# Fitting a nanobody to a Streptomyces SH3 domain-containing protein

The surface this nanobody covers on its target, an SH3 domain-containing protein from Streptomyces, spans several strands, neighboring loops and a little helix. Aromatic and aliphatic side chains lie there among glutamines and positively charged residues.

Target sequence: MPYGTVTAPSGVYERQYPSTDSHILGGLAYRAQVGLKCKVRAQNIDGNPVWYLLRDRQAWVAARYVANTGSVPYCNQV

Starting nanobody: EVQLVESGGGVVQPGGSLRLSCAASGFTFSKAFLYWYRQAAGIERELIASIFFDDSTRYVDSVKGRFTISRDNSENTMYLQMNSLRAEDTGLYYCATMLFPGNGFRIVWGQGTLVTVSS

Predicted complex (target, then binder):
């Protein structure tokens, strides 16, 4: 099961859907580790259009700010 | 032709109960991400409850312990059991799903069902 590590020093927002236009549900601190359920391509953030769905909470994070430990499947494959 | 149709809204006194239903068609219900949102007059639509395809659930704090989201895959129907209703629960209640066409996503909304809690 892949995990992600937050690489942004200011952290990353957890979003209701994979866009900065959606509500902020919370945040993850720099170097926090979270399980990754699946990914989609959505809003491009600094050259990266990938967003991860978190495994243990129904929230989305921009992959631009998260380093993953393994292959993350697309959400249509799970 | 993805469709979500809410029902079960109505007028209820404070402390009362209502059960909302969301009949779904046009997608694989058993694999869907399913949500209830509500919208009170003059404010933005808010997520209140969600249920994943593994039956894990999430609730916002204002409804925890009072509302229960559930689903019946054999009937393609999601439910919201609302107990101990308060005046601040008044609003238009929407069901929604997130679909994953290709590598992307799309949100589909129902038309809403009105819940009025008044003394």
């Amino acid at each position: 099961m892949p995990y992600g590590t937050v690489t942004a020093p200011s952290g990353v927002y957890e979003r209701q859907y994979p866009s900065t236009d959606s509500h902020i549900l919370g945040g993850l601190a720099y170097r926090a580790q979270v399980g990754l359920k699946c990914k989609v391509r959505a809003q491009n953030i600094d050259g990266n259009p990938v967003w991860y769905l978190l495994r243990d909470r129904q929230a989305w994070v921009a992959a631009r700010y998260v380093a993953n430990t393994g292959s993350v499947p697309y959400c249509n494959q799970v | 032709e993805v469709q979500l149709v809410e029902s079960g809204g109505g007028v209820v006194q404070p402390g009362g109960s209502l059960r909302l239903s969301c009949a779904a068609s046009g997608f694989t219900f058993s694999k869907a991400f399913l949500y209830w949102y509500r919208q009170a007059a003059g404010i933005e639509r808010e997520l209140i409850a969600s249920i994943f395809f593994d039956d894990s659930t999430r609730y916002v704090d204002s409804v925890k312990g009072r509302f229960t989201i559930s689903r019946d895959n054999s009937e393609n129907t999601m439910y919201l059991q609302m107990n101990s209703l308060r005046a601040e629960d008044t609003g238009l209640y929407y069901c929604a799903t997130m679909l994953f066409p290709g590598n992307g996503f799309r949100i589909v909304w129902g038309q809403g069902t009105l819940v009025t809690v008044s003394s």

Numbering runs sequentially along each chain and follows no antibody scheme. At the start, the binder's CDR3 loop covers target Y17, P18, V40, R41, W60 and N76, while CDR1 and CDR2 meet target K37, L53 and Q58. Every structure and binding verdict here comes from computation, with no experiment behind it.

Each candidate makes one or more swaps in the binder and is compared with the parent, the best design so far.

## 1. N103->D

Problem: Is N103->D likely to hurt the interaction with the target?

Solution: No, predicted binding stays about the same. This CDR3 residue keeps its backbone hydrogen bond with target R41 and still rests against R41 and Y74. Aspartate adds a salt bridge to R41, and binder S56 gains a backbone hydrogen bond to target Q58, yet these bring no clear advantage. The parent stays.

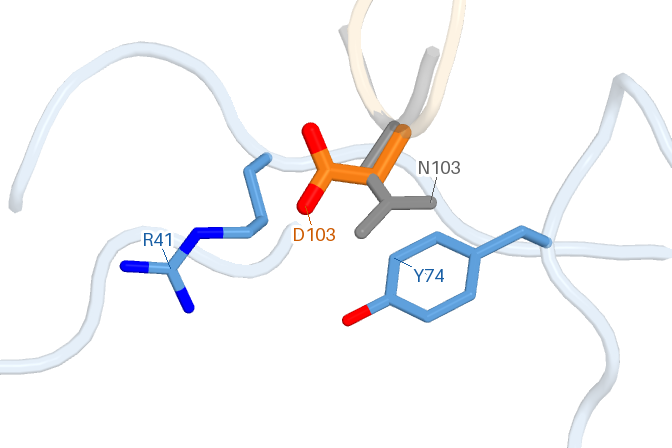
N103->D beside target R41 and Y74, with the old side chain gray, the new one orange and target residues blue. Dashes in these pictures mark polar contacts in a single prediction; some don't hold up in repeat predictions, and the text doesn't count them.

## 2. K31->Q

Problem: Choose one label for K31->Q: beneficial, detrimental or neutral.

Solution: Neutral, by prediction. Neither lysine nor glutamine makes lasting contact with the target from this CDR1 position, which probably explains why removing the charge matters so little. The swap is set aside.

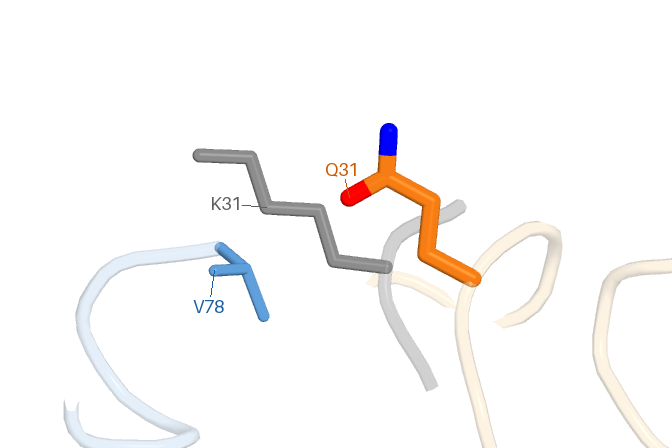
K31->Q, shown with target V78.

## 3. F52->Y/D54->S

Problem: How should F52->Y/D54->S rank against the parent?

Solution: Level with it in predicted binding. In CDR2, tyrosine lies against target Q58 as phenylalanine does, while position 54 has no stable partner before or after. The contacts are essentially unchanged, and neither swap is kept.

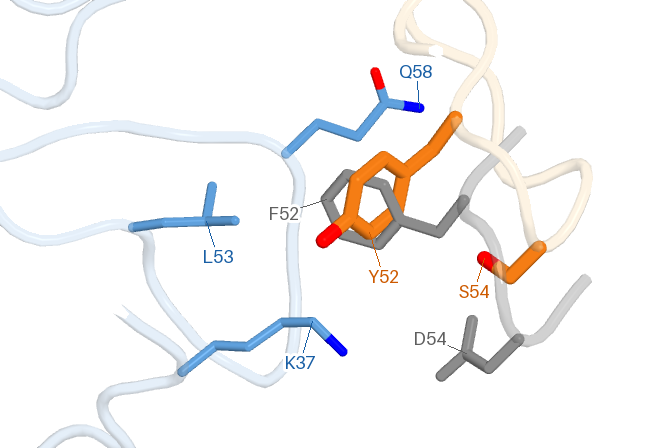
F52->Y/D54->S with target K37, L53 and Q58.

## 4. F52->N

Problem: What is the expected effect of F52->N on binding?

Solution: Essentially none is expected. Asparagine maintains the contact with target Q58 and adds a hydrogen bond to it. That bond may offset the loss of the ring, or the ring may contribute little to begin with. The parent is unchanged.

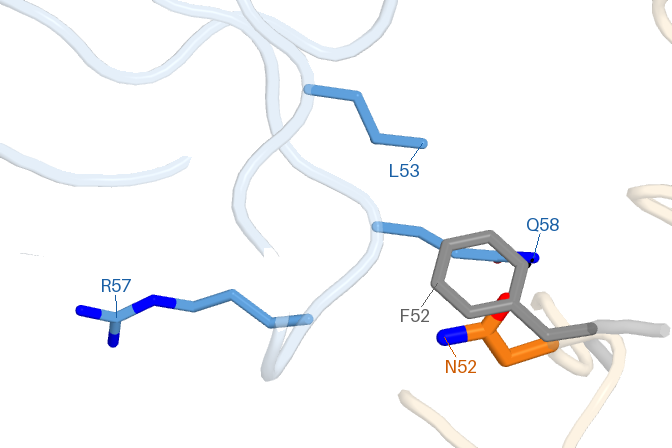
F52->N with target L53, R57 and Q58.

## 5. M98->I

Problem: Would you expect M98->I to harm the interaction?

Solution: No, the modelled interaction holds about level. Methionine in CDR3 sits against the rings of target Y17 and W60, whereas the shorter, branched isoleucine only grazes them and target Q16. Remaining hydrophobic may be enough despite the looser fit. M98 stays.

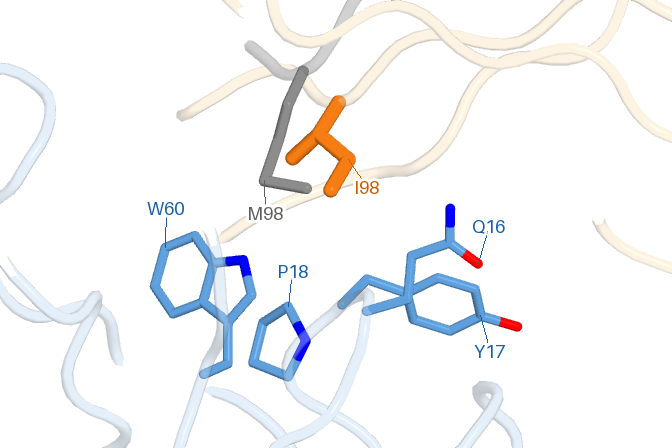
M98->I with target Q16, Y17, P18 and W60.

## 6. I51->W/I107->L

Problem: Is I51->W/I107->L beneficial, detrimental or neutral?

Solution: Beneficial, by prediction, and this candidate becomes the parent. Position 51 in CDR2 only brushes target Q58 with either side chain, and position 107 in CDR3 leans on target Y17 both before and after. Binder M98 gains contact with target P18, so CDR3 may settle more snugly. The contacts explain little beyond that, and neither swap can be credited alone.

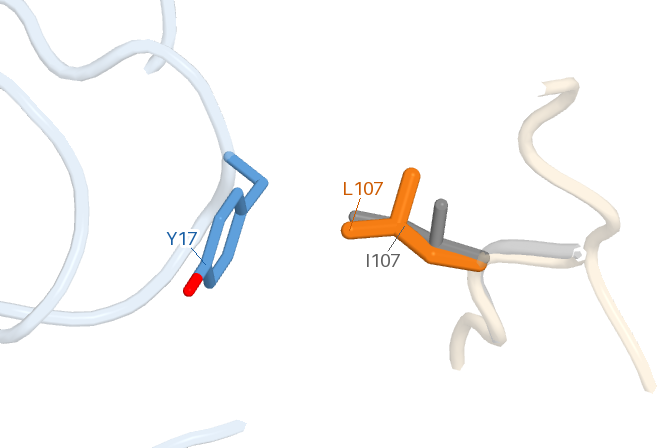
The I107->L swap beside target Y17.

## 7. F105->D

Problem: Where does F105->D rank relative to the parent?

Solution: Far below it in predicted binding. The CDR3 phenylalanine covers target Y17, P18 and A42; with aspartate, the binder has no reliable modelled placement. A small charged group is probably a poor replacement for a ring on this largely nonpolar patch. F105 is retained.

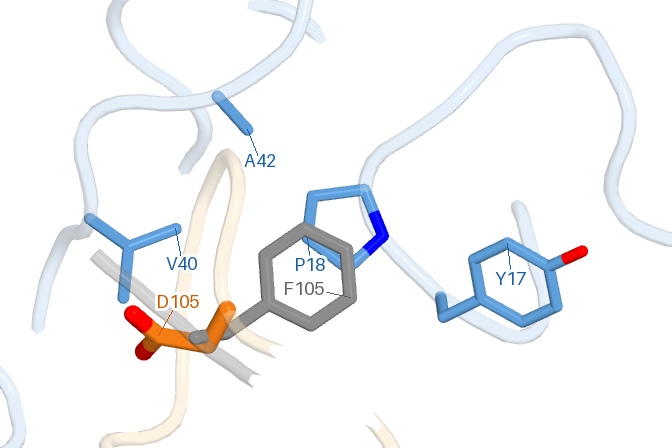
F105->D laid onto the parent's pose, with target Y17, P18, V40 and A42.

## 8. N103->E

Problem: In brief, what should N103->E do to binding?

Solution: It is expected to have little effect. Glutamate preserves the backbone hydrogen bond with target R41 and the contacts with R41 and Y74, and adds a salt bridge to R41. As with aspartate, the cost of taking water away from the charges may cancel their attraction. N103 stays.

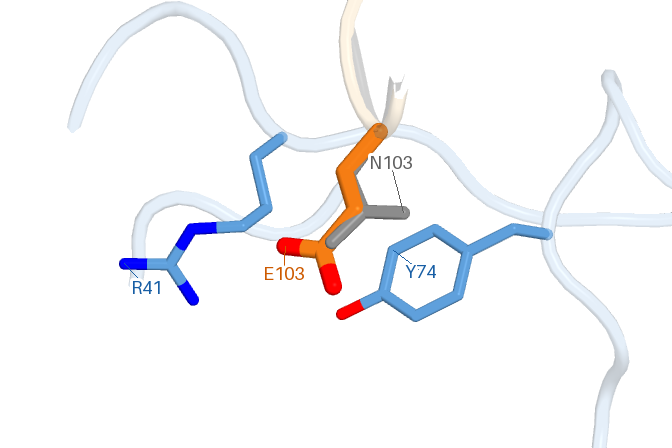
N103->E with target R41 and Y74.

## 9. F52->L

Problem: Is F52->L likely to weaken the interaction?

Solution: No, computed binding is much the same. Leucine takes over the contact with target Q58, again suggesting that a ring is dispensable here. Binder Y35 gains a hydrogen bond to target Q58 and binder F105 reaches target V40, but the candidate does not displace the parent.

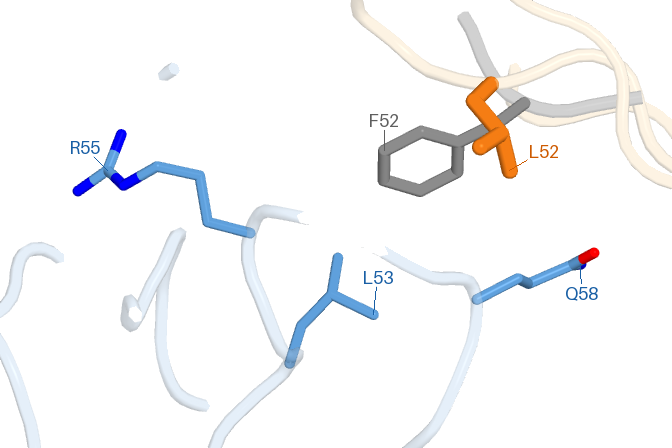
F52->L with target L53, R55 and Q58.

## 10. N103->D

Problem: On the parent carrying W51 and L107, is N103->D beneficial, detrimental or neutral?

Solution: Neutral again, by prediction. Aspartate keeps the old contacts and forms its salt bridge with target R41. Elsewhere, binder F105 picks up target V40 while binder M98 loses target P18. The swap is dropped, and the backbone bond common to all the residues tried here may matter more than charge.

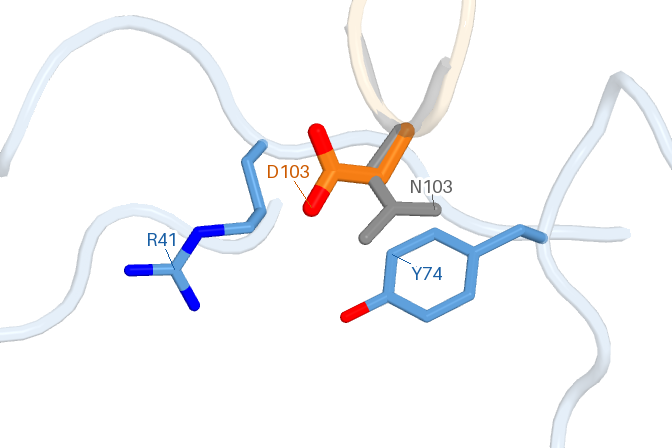
N103->D alongside target R41 and Y74.

## 11. F53->Y

Problem: Does F53->Y belong above, below or level with the parent?

Solution: Level in predicted binding, so the parent stands. Either ring at this CDR2 position lies against target K37, and lysine's long hydrocarbon stem generally suits an aromatic face. Binder F105 also gains contact with target V40. The added hydroxyl offers no evident benefit.

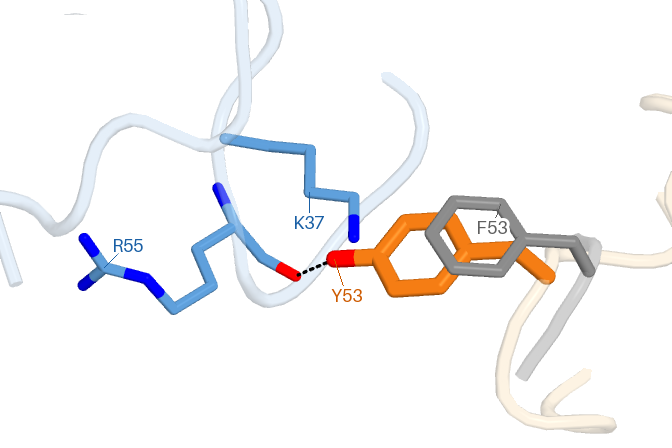
F53->Y with target K37 and R55.

## 12. F53->W

Problem: What effect on binding would you expect from F53->W?

Solution: No appreciable effect is predicted. Tryptophan keeps the contact with target K37, so the site appears to accept rings of different sizes. Binder F33 now touches target Q58, binder Y35 hydrogen-bonds to it, and binder F105 meets target V40. More contacts need not mean a better design, and F53 stays.

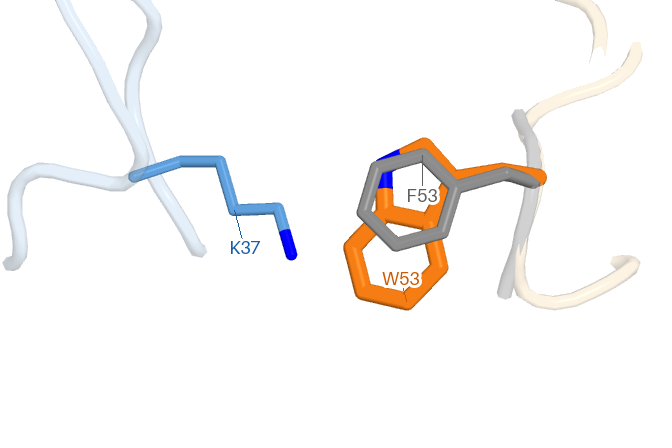
F53->W beside target K37.

## 13. M98->D

Problem: Could you say whether M98->D is likely to hurt the interaction?

Solution: Yes, it is predicted to hurt severely. Methionine nestles against target Y17, P18 and W60, while the aspartate variant yields no trustworthy arrangement of the complex. Since isoleucine was tolerated, the likely trouble is placing a charge among these rings. The swap is discarded.

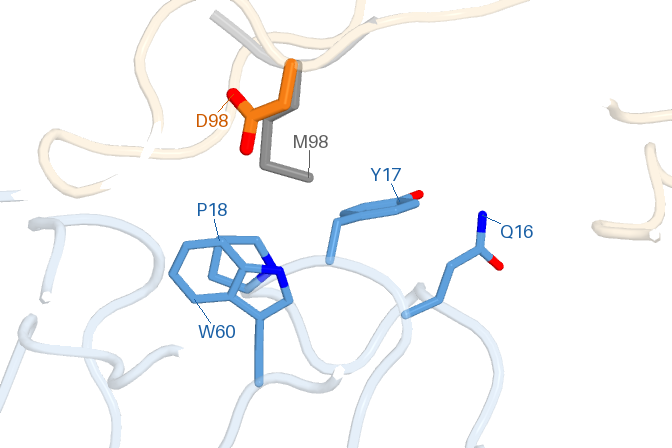
M98->D laid onto the parent's pose, with target Q16, Y17, P18 and W60.

## 14. F33->H

Problem: Which label fits F33->H: beneficial, detrimental or neutral?

Solution: Detrimental, by prediction. Phenylalanine in CDR1 presses against target L53, but histidine holds no steady contact. Its smaller, more polar ring probably makes a poorer partner for leucine. The parent keeps F33.

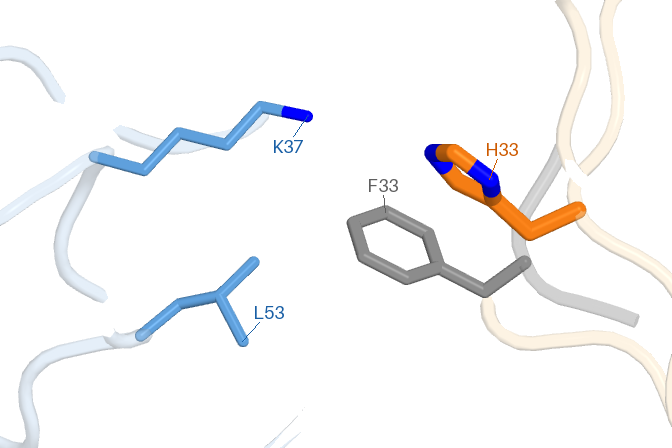
F33->H with target K37 and L53.

## 15. G102->T

Problem: How should G102->T be ranked against the parent?

Solution: Far below it in computed binding. Glycine in CDR3 makes a backbone hydrogen bond to target N76; with threonine, the binder cannot be placed with confidence. The loop may need a backbone shape or a close approach that a branched side chain obstructs. G102 stays.

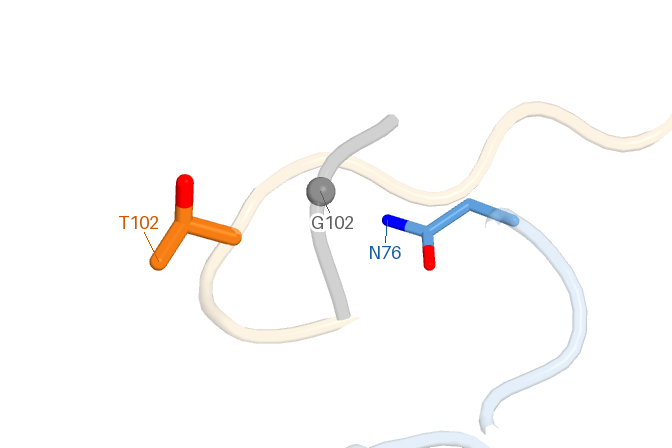
G102->T with target N76.

## 16. G102->E

Problem: What is G102->E expected to do to binding?

Solution: It is expected to diminish binding, and is not kept. The backbone hydrogen bond to target N76 survives, and binder R45 gains one to target H23, so the contacts do not explain the decline. Perhaps the loop prefers glycine's freedom, with glutamate less disruptive than threonine because it does not branch next to the backbone.

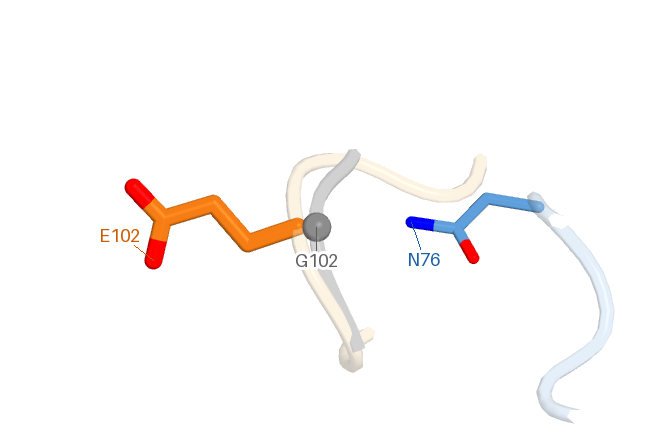
G102->E with target N76.

## 17. F52->D

Problem: Is F52->D likely to damage the interaction?

Solution: No, it is predicted to help, and this candidate becomes the parent. Aspartate still lies against target Q58. Binder F33 gains contact with Q58, binder Y35 hydrogen-bonds to it, and binder F53 reaches target L53, although binder Y37 loses its packing against target Q16.

Leucine and asparagine made no difference here, nor did tyrosine in its paired swap, which points toward charge. Aspartate may suit the region around target R55 and R57, though no salt bridge appears.

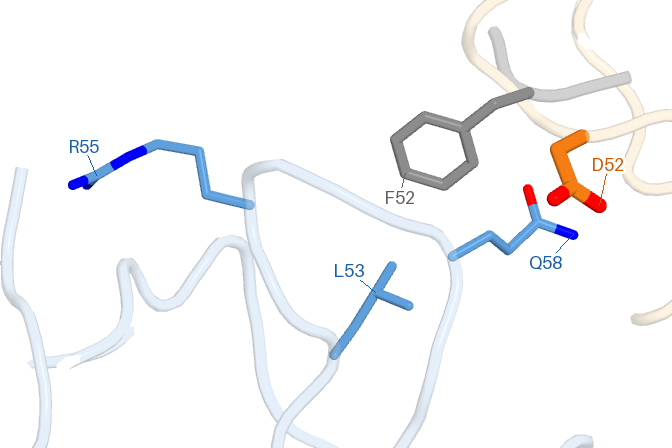
F52->D with target L53, R55 and Q58.

## 18. F53->N/F105->W

Problem: Would you call F53->N/F105->W beneficial, detrimental or neutral?

Solution: Strongly detrimental, by prediction, and the binder shifts on the target. F53 contacts target K37, L53, R55, R57 and Q58, whereas N53 ends up against target A42, with a backbone hydrogen bond to target R41. Position 105 leaves target Y17, P18 and A42 for C38, W60, C75 and V78.

Binder Y37 and R58 lose their hydrogen bonds to target Q16 and Q58 respectively, and binder M98 parts from target Y17. Removing one ring, enlarging the other, or both could be responsible. Neither swap is kept.

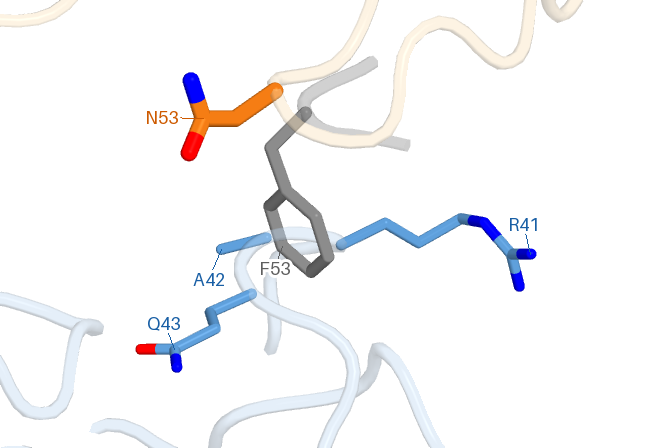
F53->N with target R41, A42 and Q43, the old binder laid onto the new pose.

## 19. A32->G

Problem: Where should A32->G stand against the parent?

Solution: Above it in predicted binding, so the swap is carried forward. Alanine in CDR1 has no stable target contact, and glycine only skims target Q58. Next door, however, binder F33 gains a backbone hydrogen bond to Q58 and contact with target W60. Binder L47, in the framework, adds a backbone hydrogen bond to target H23. Removing the methyl group may free the loop to seat its neighbor better.

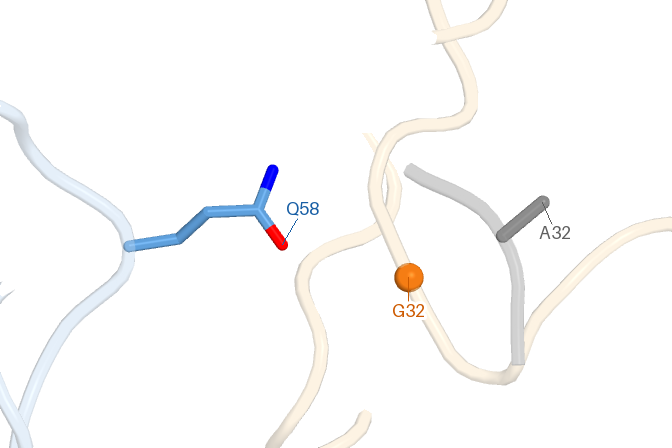
A32->G with target Q58, the old binder laid onto the new pose.

## What this target wants from a binder

The best design overall carries A32->G/I51->W/F52->D/I107->L. Its predicted binding is far better than that of the starting nanobody, and its interface is modelled with confidence.

Final sequence: EVQLVESGGGVVQPGGSLRLSCAASGFTFSKGFLYWYRQAAGIERELIASWDFDDSTRYVDSVKGRFTISRDNSENTMYLQMNSLRAEDTGLYYCATMLFPGNGFRLVWGQGTLVTVSS

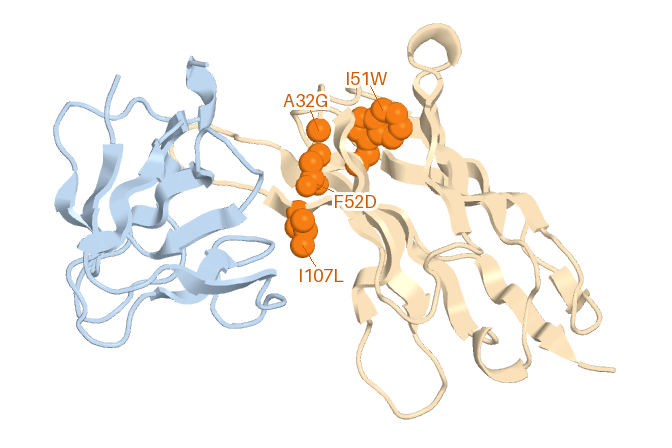
The whole final complex, with the target pale blue, the binder pale orange and side chains that differ from the start as orange spheres.

The predictions favor hydrophobic CDR3 side chains over target Y17, P18, V40, A42 and W60. Binder M98, F100, F105 and L107 supply that cover, although F100 was never varied. Within the same loop, glycine is preferred at 102, facing target N76. Position 103 holds target R41 through its backbone and accepts asparagine, aspartate or glutamate about equally.

Around target K37, L53 and Q58, the predictions favor a mix of rings and polar groups: phenylalanine at binder 33 with glycine before it, aspartate at 52, and an aromatic residue at 53. Target Q58 is the hub, hydrogen-bonded by binder F33, Y35, D52 and F53, while binder Y35, Y37 and L47 extend the interface across target Q16 and H23. Binder W51 and L107 are supported only as a pair.

The swaps predicted to weaken binding, and so best avoided, are aspartate at binder 98 or 105, threonine or glutamate at 102, histidine at 33, and asparagine at 53 combined with tryptophan at 105.